A helical minibinder against a Cro/C1-type helix-turn-helix protein

A helical tyrosine, next in sequence to an arginine, is the landmark of this site, pairing a flat aromatic ring with a flexible positive charge. The target is a Cro/C1-type helix-turn-helix DNA-binding protein from Acetobacteroides, possibly a single domain of it. All structures and outcomes described here are computed, not measured by experiment.

Target sequence: MLRYNIERMILMRGHTDPKSYLKRMGYTRYVISHLLAKPRHLDITYLERFCHELRCTPNELMEWIPSESEPIEDNHPLTKLRRNGLSTPVYSALLSVPAEKLDEAVAYLQQLGEKE

Starting binder, 91 residues: SERERLRRLLETVRARLRASAGLPPAERAAVLRRLQERLFDFHMRASRPVQPIVGRALDFTDDLLGQPGGYPAGEVDREFAELNAAVARLQ

The predicted pose of the binder on its target:
């Protein structure tokens, strides 16, 4: 099945607490819980807003969860939306960098972002 | 207009919450969840200034679901008076 995983993208962008992130965006408790529950319905205006804020594409907000009873062929295009387990959060990775090397790490990230 | 649609939605929700207070707990919970679906559908299409008002209504319905013994009509009326005051402040 297809679903949205906004939490994954929030974590990948280095936010350590997805609930706090969504609260700062102006969402309230019930809505936050619903958005983080990997919903299967999301208004296109919401989708566009999250793509802007998280600097990603709609594909990067979606994931495909294979059905145990309905296997797909290996070359099916939906396999491109199968995510490889949990991503290491950016914040955790930065914490593992010695403090004296943080400037070097930032410079490398800036170099990657400057690629056209 | 969006303001008029919101006022009608809030009045519908208020009236259903009051009518549901006397229902058995399972039937009351089912009504509340259906109201949450309507409120969330509105929230997803709502403009930015309106979204917090609808979000507050959603939070309130969720708080009422957490009250297994039910809720007094006065609690509903007080909350919806505050919600309507917030709607009136929209410009």
């Amino acid at each position: 099945m297809l679903r949205y995983n906004i939490e994954r993208m929030i974590l990948m962008r280095g936010h350590t607490d997805p609930k706090s992130y969504l609260k700062r965006m102006g969402y309230t408790r019930y809505v936050i819980s619903h958005l983080l529950a990997k919903p299967r319905h999301l208004d296109i205006t919401y989708l566009e807003r999250f793509c802007h804020e998280l600097r990603c594409t709609p594909n990067e907000l979606m994931e495909w969860i294979p059905s145990e009873s309905e296997p797909i062929e290996d070359n099916h295009p939906l396999t491109k939306l199968r995510r490889n387990g949990l991503s290491t959060p950016v914040y955790s990775a930065l914490l593992s960098v010695p403090a004296e090397k943080l400037d070097e790490a930032v410079a490398y990230l800036q170099q990657l972002g400057e690629k056209e | 207009s969006e303001r008029e649609r919101l006022r009608r939605l809030l009045e519908t929700v208020r009236a259903r919450l009051r009518a549901s207070a006397g229902l058995p707990p399972a039937e009351r919970a089912a009504v509340l969840r259906r109201l949450q679906e309507r409120l969330f559908d509105f929230h997803m299409r709502a403009s930015r200034p309106v979204q917090p008002i609808v979000g507050r209504a959603l939070d309130f319905t969720d708080d009422l679901l957490g009250q297994p013994g039910g809720y007094p009509a006065g609690e509903v009326d007080r909350e919806f008076a505050e919600l309507n005051a917030a709607v009136a402040r929209l410009q």

The tyrosine is target Y30, and the arginine is R29. The binder meets the site mainly through its helices 2 and 3. Each variant is built on the best design so far, called the reference, and compared with it.

1. The mutations are F40W, Q51L and D62W. In helix 2, F40 rests on target Y30, V31 and H34. In helix 3, Q51 hydrogen-bonds to target R49, while D62 forms a salt bridge with target R29 and touches Y30. The variant is predicted to bind more strongly, and it becomes the reference. W40 keeps target V31 and H34, L51 only grazes Y27 and R49, and W62 covers R29, Y30 and S33. Binder D59 loses a backbone hydrogen bond to target R29. The broad rings may repay the lost polar bonds, since tryptophan suits both arginine and aromatic neighbours.

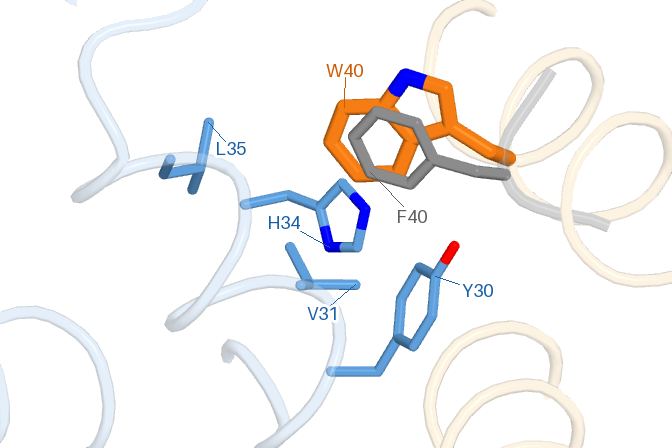
F40W beside target Y30, V31, H34 and L35, with the old side chain gray, the new one orange and target residues blue. Throughout, dashed lines are the polar contacts of just the one model drawn; the text counts only contacts that most of the models share.

2. V31I and Q36M alter helix 2, and V87T alters helix 4. Of these binder residues only Q36 has a steady partner, target Y30. The predicted change in binding is essentially nil, and the reference stays. M36 takes over the same contact, the other two remain uninvolved, and W62 slips off target S33. Either long side chain seems able to lie against the tyrosine.

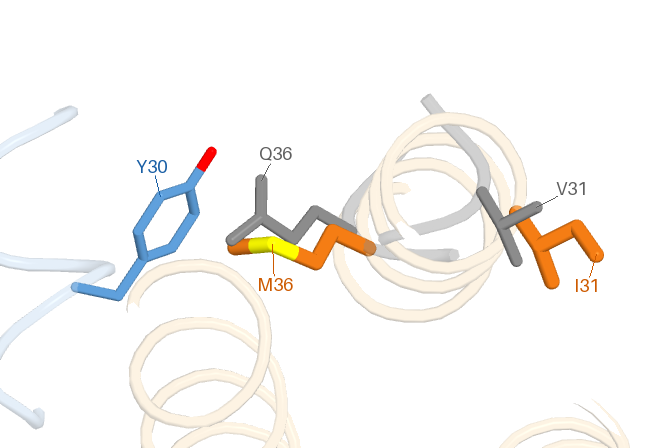
Q36M and V31I, with target Y30.

3. M44E and R45L in helix 2 accompany D63S in helix 3. M44 lies against target L42, D43 and Y46, R45 brushes target D43, and D63 pairs with target R29. Under these mutations, predicted affinity falls sharply, and they are dropped. No reliable pose emerges. Plausibly, E44 brings a negative charge too near target D43, while serine cannot replace the salt bridge.

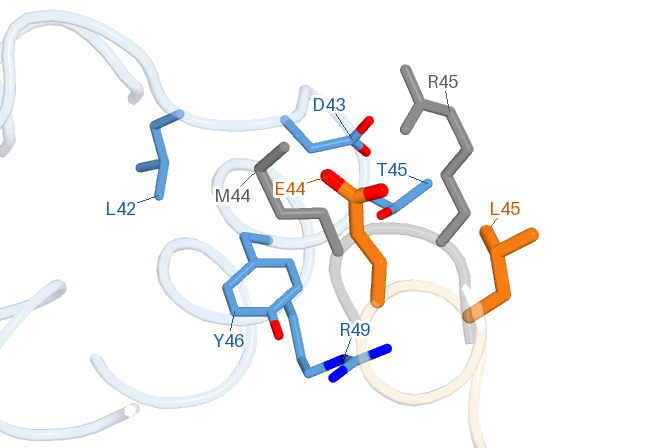
M44E and R45L near target L42, D43, Y46 and R49.

4. Q36M returns with M44Q and L51F. Q36 touches target Y30, M44 covers L42, D43 and Y46, and L51 scarcely reaches Y27 and R49. This set is predicted to enhance affinity and becomes the reference. M36 stays on target Y30, and F51 settles against Y27 and R49. Q44 touches target D43 and Y46 and makes hydrogen bonds with the D43 backbone and, through its own backbone, with R49. Binder W40 gains target L42 and Y46, R48 escapes the like charge of target R49, and G55 loses its bond to target T28. Since variant 2 carried Q36M without benefit, the neutral amide and the added ring are the likelier contributors.

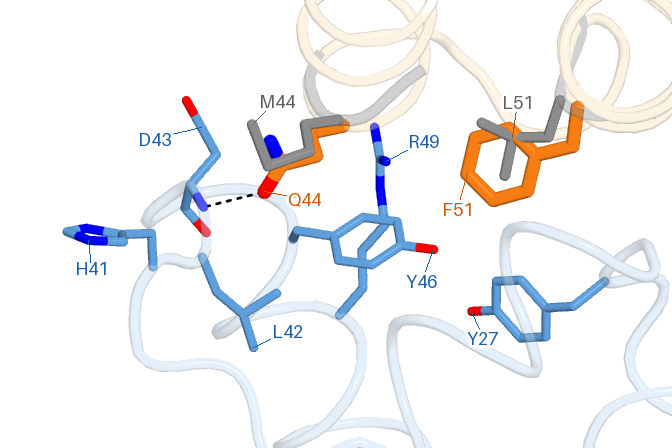
M44Q and L51F among target Y27, L42, D43, Y46 and R49.

5. M36H, A46G and G55V fall in helix 2, the following loop and helix 3. M36 leans on target Y30, the A46 backbone bonds to target R49, and G55 sits just within reach of target T28. The variant is expected to bind far more weakly and is set aside. Its placement is uncertain. Valine may crowd a spot where glycine allowed close approach, and G46 may loosen the loop.

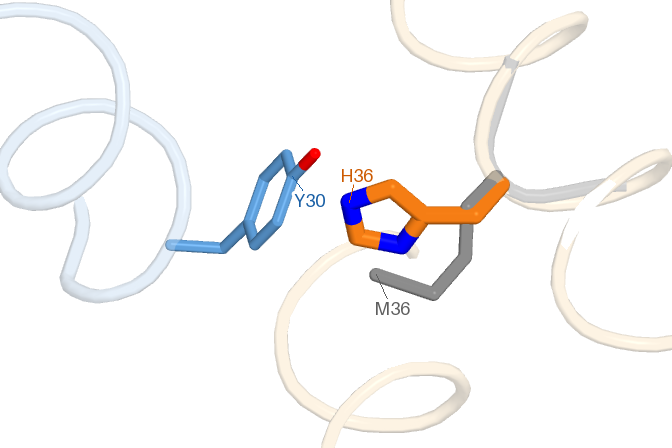
M36H near target Y30, laid onto the earlier design's pose.

6. The mutations are H43L, Q44R and F51W. H43 in helix 2 touches target V31 and Y46, Q44 bonds to target D43 and R49, and F51 rests on target Y27 and R49. The predicted change in binding is a large decrease, so the reference stands. No dependable complex is obtained. Three residues around the same patch change shape together, and any of them could spoil the fit.

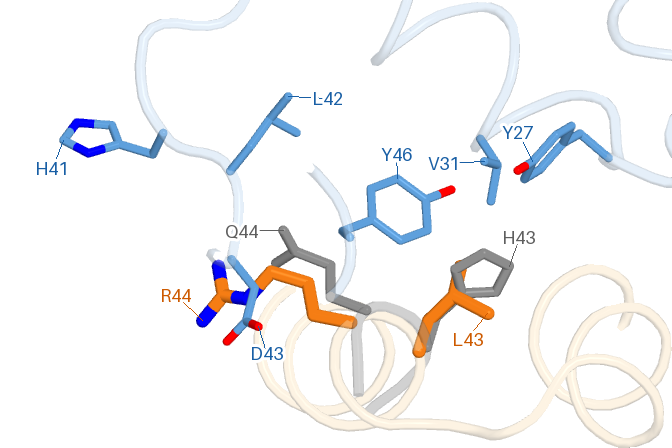
Q44R and H43L by target Y27, V31, D43 and Y46, laid onto the earlier design's pose.

7. Q44L and R45Q join R56K in helix 3. Q44 hydrogen-bonds to the target D43 backbone, R45 forms a salt bridge with that aspartate, and R56 skims target T28. Under these mutations, computed affinity goes down, and none is kept. L44 still touches target D43 and Y46 but makes no hydrogen bonds, Q45 loses steady contact, and K56 remains marginal. W40 trades target L42 for Y30, H43 leaves target V31, and A46 loses its bond to target R49. The likely cost is the loss of polar partners around target D43.

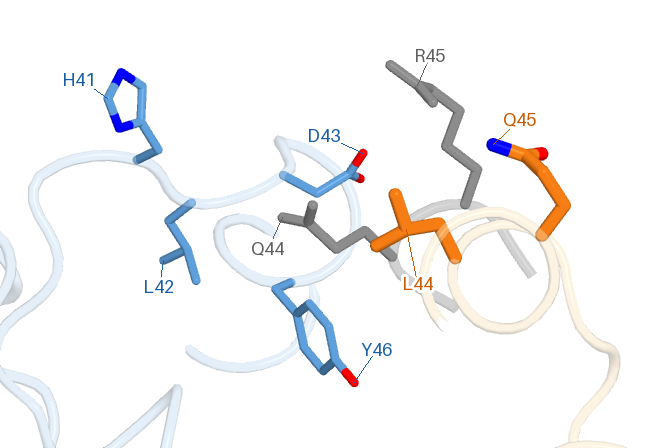
Q44L and R45Q beside target H41, L42, D43 and Y46.

8. L58E, D59E and D63M all lie in helix 3. L58 rests on target Y30, D59 bonds to the backbone of target R29 and Y30, and D63 pairs with R29. Compared with the reference, the set is predicted to reduce affinity greatly and is discarded. The pose is unresolved. Possible causes are a charge forced against the tyrosine, an acid too long for the backbone bonds, and a missing salt bridge.

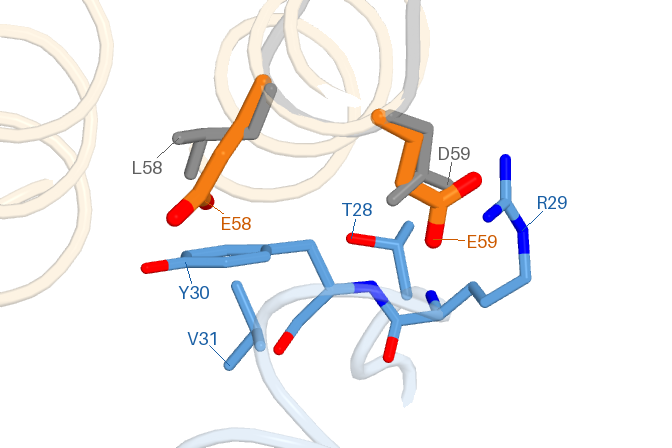
D59E and L58E near target T28, R29, Y30 and V31, laid onto the earlier design's pose.

9. Q44R is now combined with F51K and R56K. Q44 engages target D43, Y46 and R49, F51 lies on target Y27 and R49, and R56 hardly touches target T28. The variant is predicted to show much weaker binding and is not retained. R44 merely touches target D43, K51 shifts to target Y46, and K56 stays peripheral. W40 loses target L42 and Y46, R45 loses its salt bridge, and R48 again approaches target R49. Extra positive charge probably sits badly near that arginine, with the loss of the ring adding to the cost.

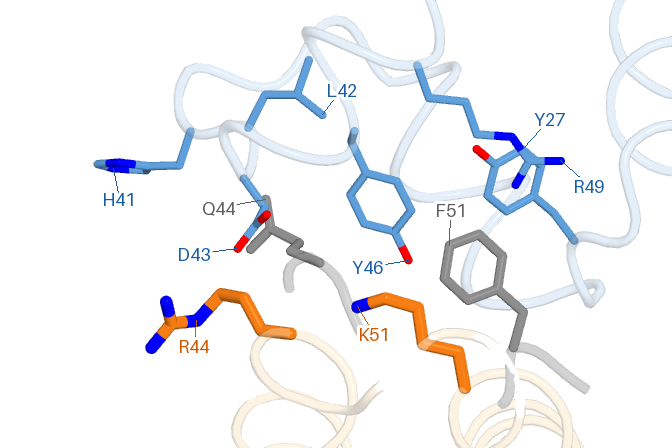
Q44R and F51K with target Y27, D43, Y46 and R49.

10. The mutations are A46E, F51W and R56I. A46 bonds through its backbone to target R49, F51 meets target Y27 and R49, and R56 grazes target T28. The predicted change in binding is a decrease, leaving the reference in place. All three replacements keep those contacts, and G55 even regains its backbone bond to target T28. The contacts do not explain the loss.

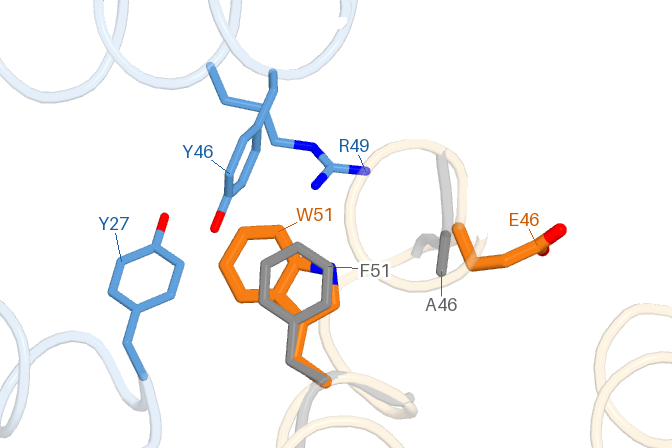
F51W and A46E beside target Y27, Y46 and R49.

11. R45Y comes with L58M and D59H. R45 pairs with target D43, L58 touches target Y30, and D59 bonds to the backbone of target R29 and Y30. Under these mutations, modelled affinity drops steeply, and they are abandoned. No trustworthy pose is found. Tyrosine cannot supply the charge at 45, and histidine probably replaces a compact carboxylate poorly at 59.

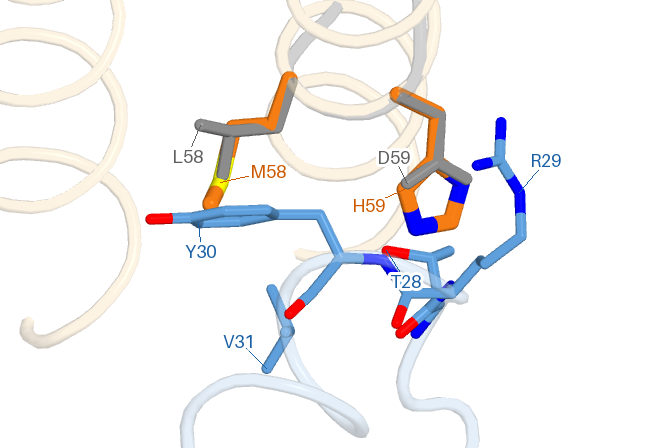
D59H and L58M by target T28, R29, Y30 and V31, laid onto the earlier design's pose.

12. R45Y is tried with A46L and W62I. R45 makes the salt bridge to target D43, the A46 backbone bonds to target R49, and W62 spans target R29, Y30 and S33. The combination is predicted to reduce affinity severely and is not adopted. Again the binder cannot be placed reliably. Isoleucine lacks tryptophan's broad face, although R45Y, shared with variant 11, could equally be responsible.

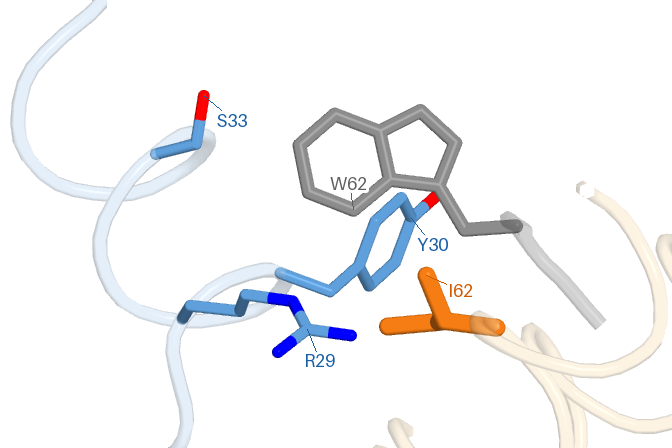
W62I with target R29, Y30 and S33.

13. The mutations are W40F, H43Y and R48P. W40 contacts target V31, H34, L42 and Y46, and H43 touches target V31 and Y46. R48, at the start of helix 3, hydrogen-bonds to target Y27 and the M25 backbone and forms a salt bridge with E53. The variant is expected to bind more weakly, so the reference holds. F40 misses target L42, Y43 adds target Y27, and P48 has no steady partner. F51 leaves target Y27, and Q44 loses its bond to target R49. Removing arginine's three polar links is a likely cause, perhaps compounded by the smaller ring at 40.

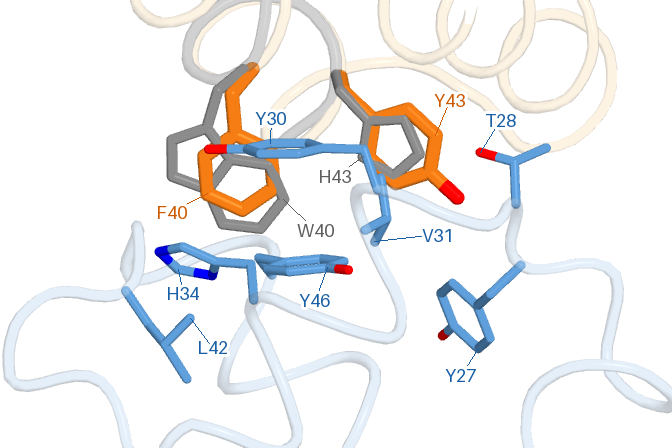
W40F and H43Y among target Y27, V31, H34, L42 and Y46.

14. Q44V and R48P accompany V54I in helix 3. Q44 bonds to target D43 and R49, R48 links target M25, Y27 and E53, and V54 has no regular partner. The predicted change in binding is a marked decrease, and the variant is dropped. V44 touches target D43 and Y46 without hydrogen bonds, while P48 and I54 make no lasting contact. W40 loses target L42 and Y46, though G55 regains target T28. Stripping polar bonds from both 44 and 48 may explain a loss greater than in variant 13.

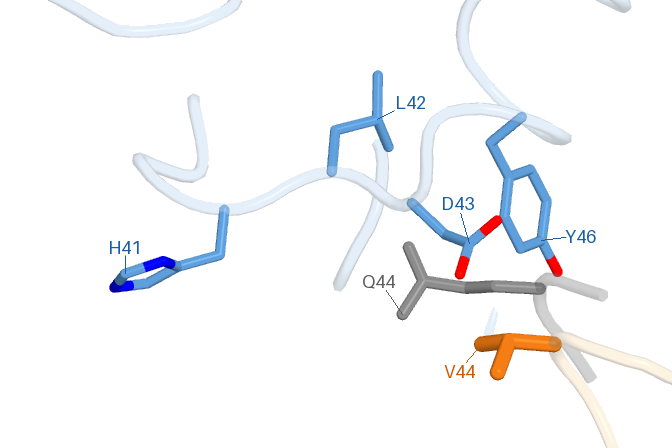
Q44V beside target H41, L42, D43 and Y46.

15. A46S in the loop joins E75Q and A86M in helix 4. The A46 backbone bonds to target R49, and the other two have no steady target contact. Under these mutations, predicted affinity goes up, and the variant becomes the reference. S46 keeps the bond, Q75 and M86 remain uninvolved, and Q44 loses its backbone bond to target R49. The contacts do not account for the gain, which may arise within the binder's own fold.

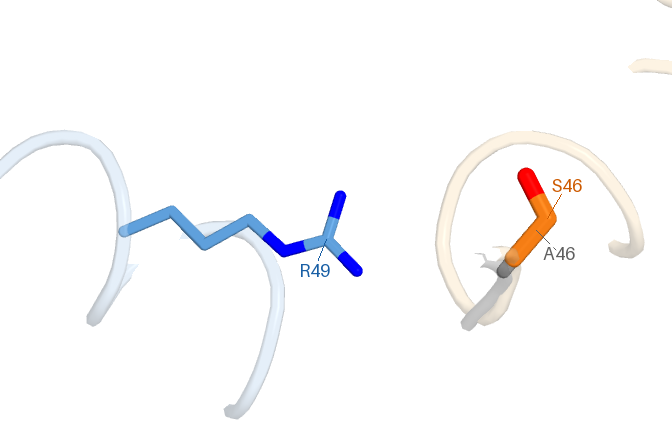
A46S with target R49.

16. The mutations are S47A, R48K and F51Q. S47, in the loop, brushes target R49, R48 links target M25, Y27 and E53, and F51 rests on target Y27 and R49. Compared with the reference, they are predicted to reduce affinity and are not kept. A47 and K48 have no steady partners, while Q51 hydrogen-bonds to target R49. W40 gains a hydrogen bond to target H34, but H43 loses target Y27 and S46 loses its bond to target R49. Lysine keeps the charge yet apparently cannot match arginine's several hydrogen-bond donors, and glutamine gives up the ring's packing.

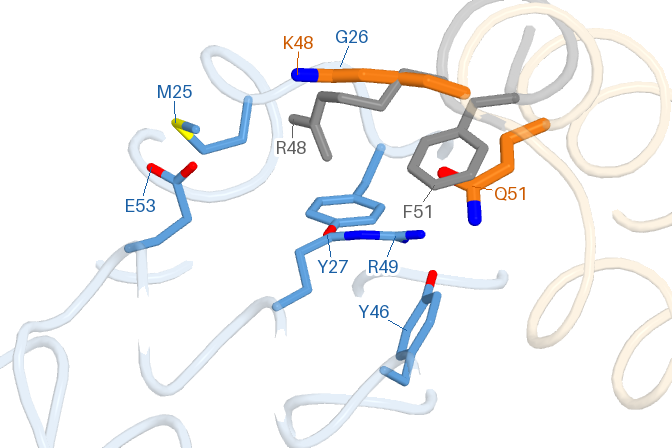
F51Q and R48K near target M25, Y27, R49 and E53.

Variant 15 is the best design overall, with a confidently modelled interface and far stronger predicted binding than the start. It carries Q36M, F40W, M44Q, A46S, Q51F, D62W, E75Q and A86M.

Final sequence: SERERLRRLLETVRARLRASAGLPPAERAAVLRRLMERLWDFHQRSSRPVFPIVGRALDFTWDLLGQPGGYPAGQVDREFAELNAMVARLQ

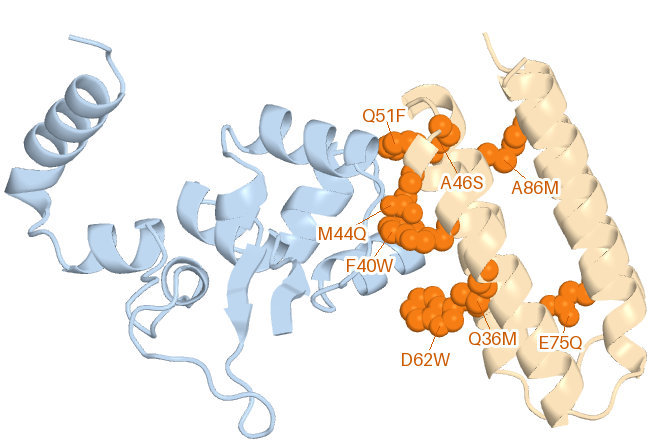
The final complex, with the target pale blue, the binder pale orange and side chains that differ from the start as orange spheres.

Because mutations came in groups, each preference is an inference. The predictions favor broad aromatic side chains at three binder positions: W40 against target V31, H34, L35, L42 and Y46; F51 against Y27 and R49; and W62 against R29, Y30 and S33. Binder L58 and either methionine or glutamine at 36 also cover target Y30, while H43 meets target Y27 and V31 and hydrogen-bonds to Y46.

Around this packing, the predictions favor well-matched polar groups: neutral Q44 and positive R45 at target D43, arginine at 48 for target M25, Y27 and E53, and aspartates at 59 and 63 for the target Y30 backbone and R29. A small residue at 46 and glycine at 55 appear suitable. The predictions argue against charged or aliphatic replacements for Q44, lysine at 51, an acid at 58, and removal of the arginines at 45 and 48 or the aspartates facing target R29.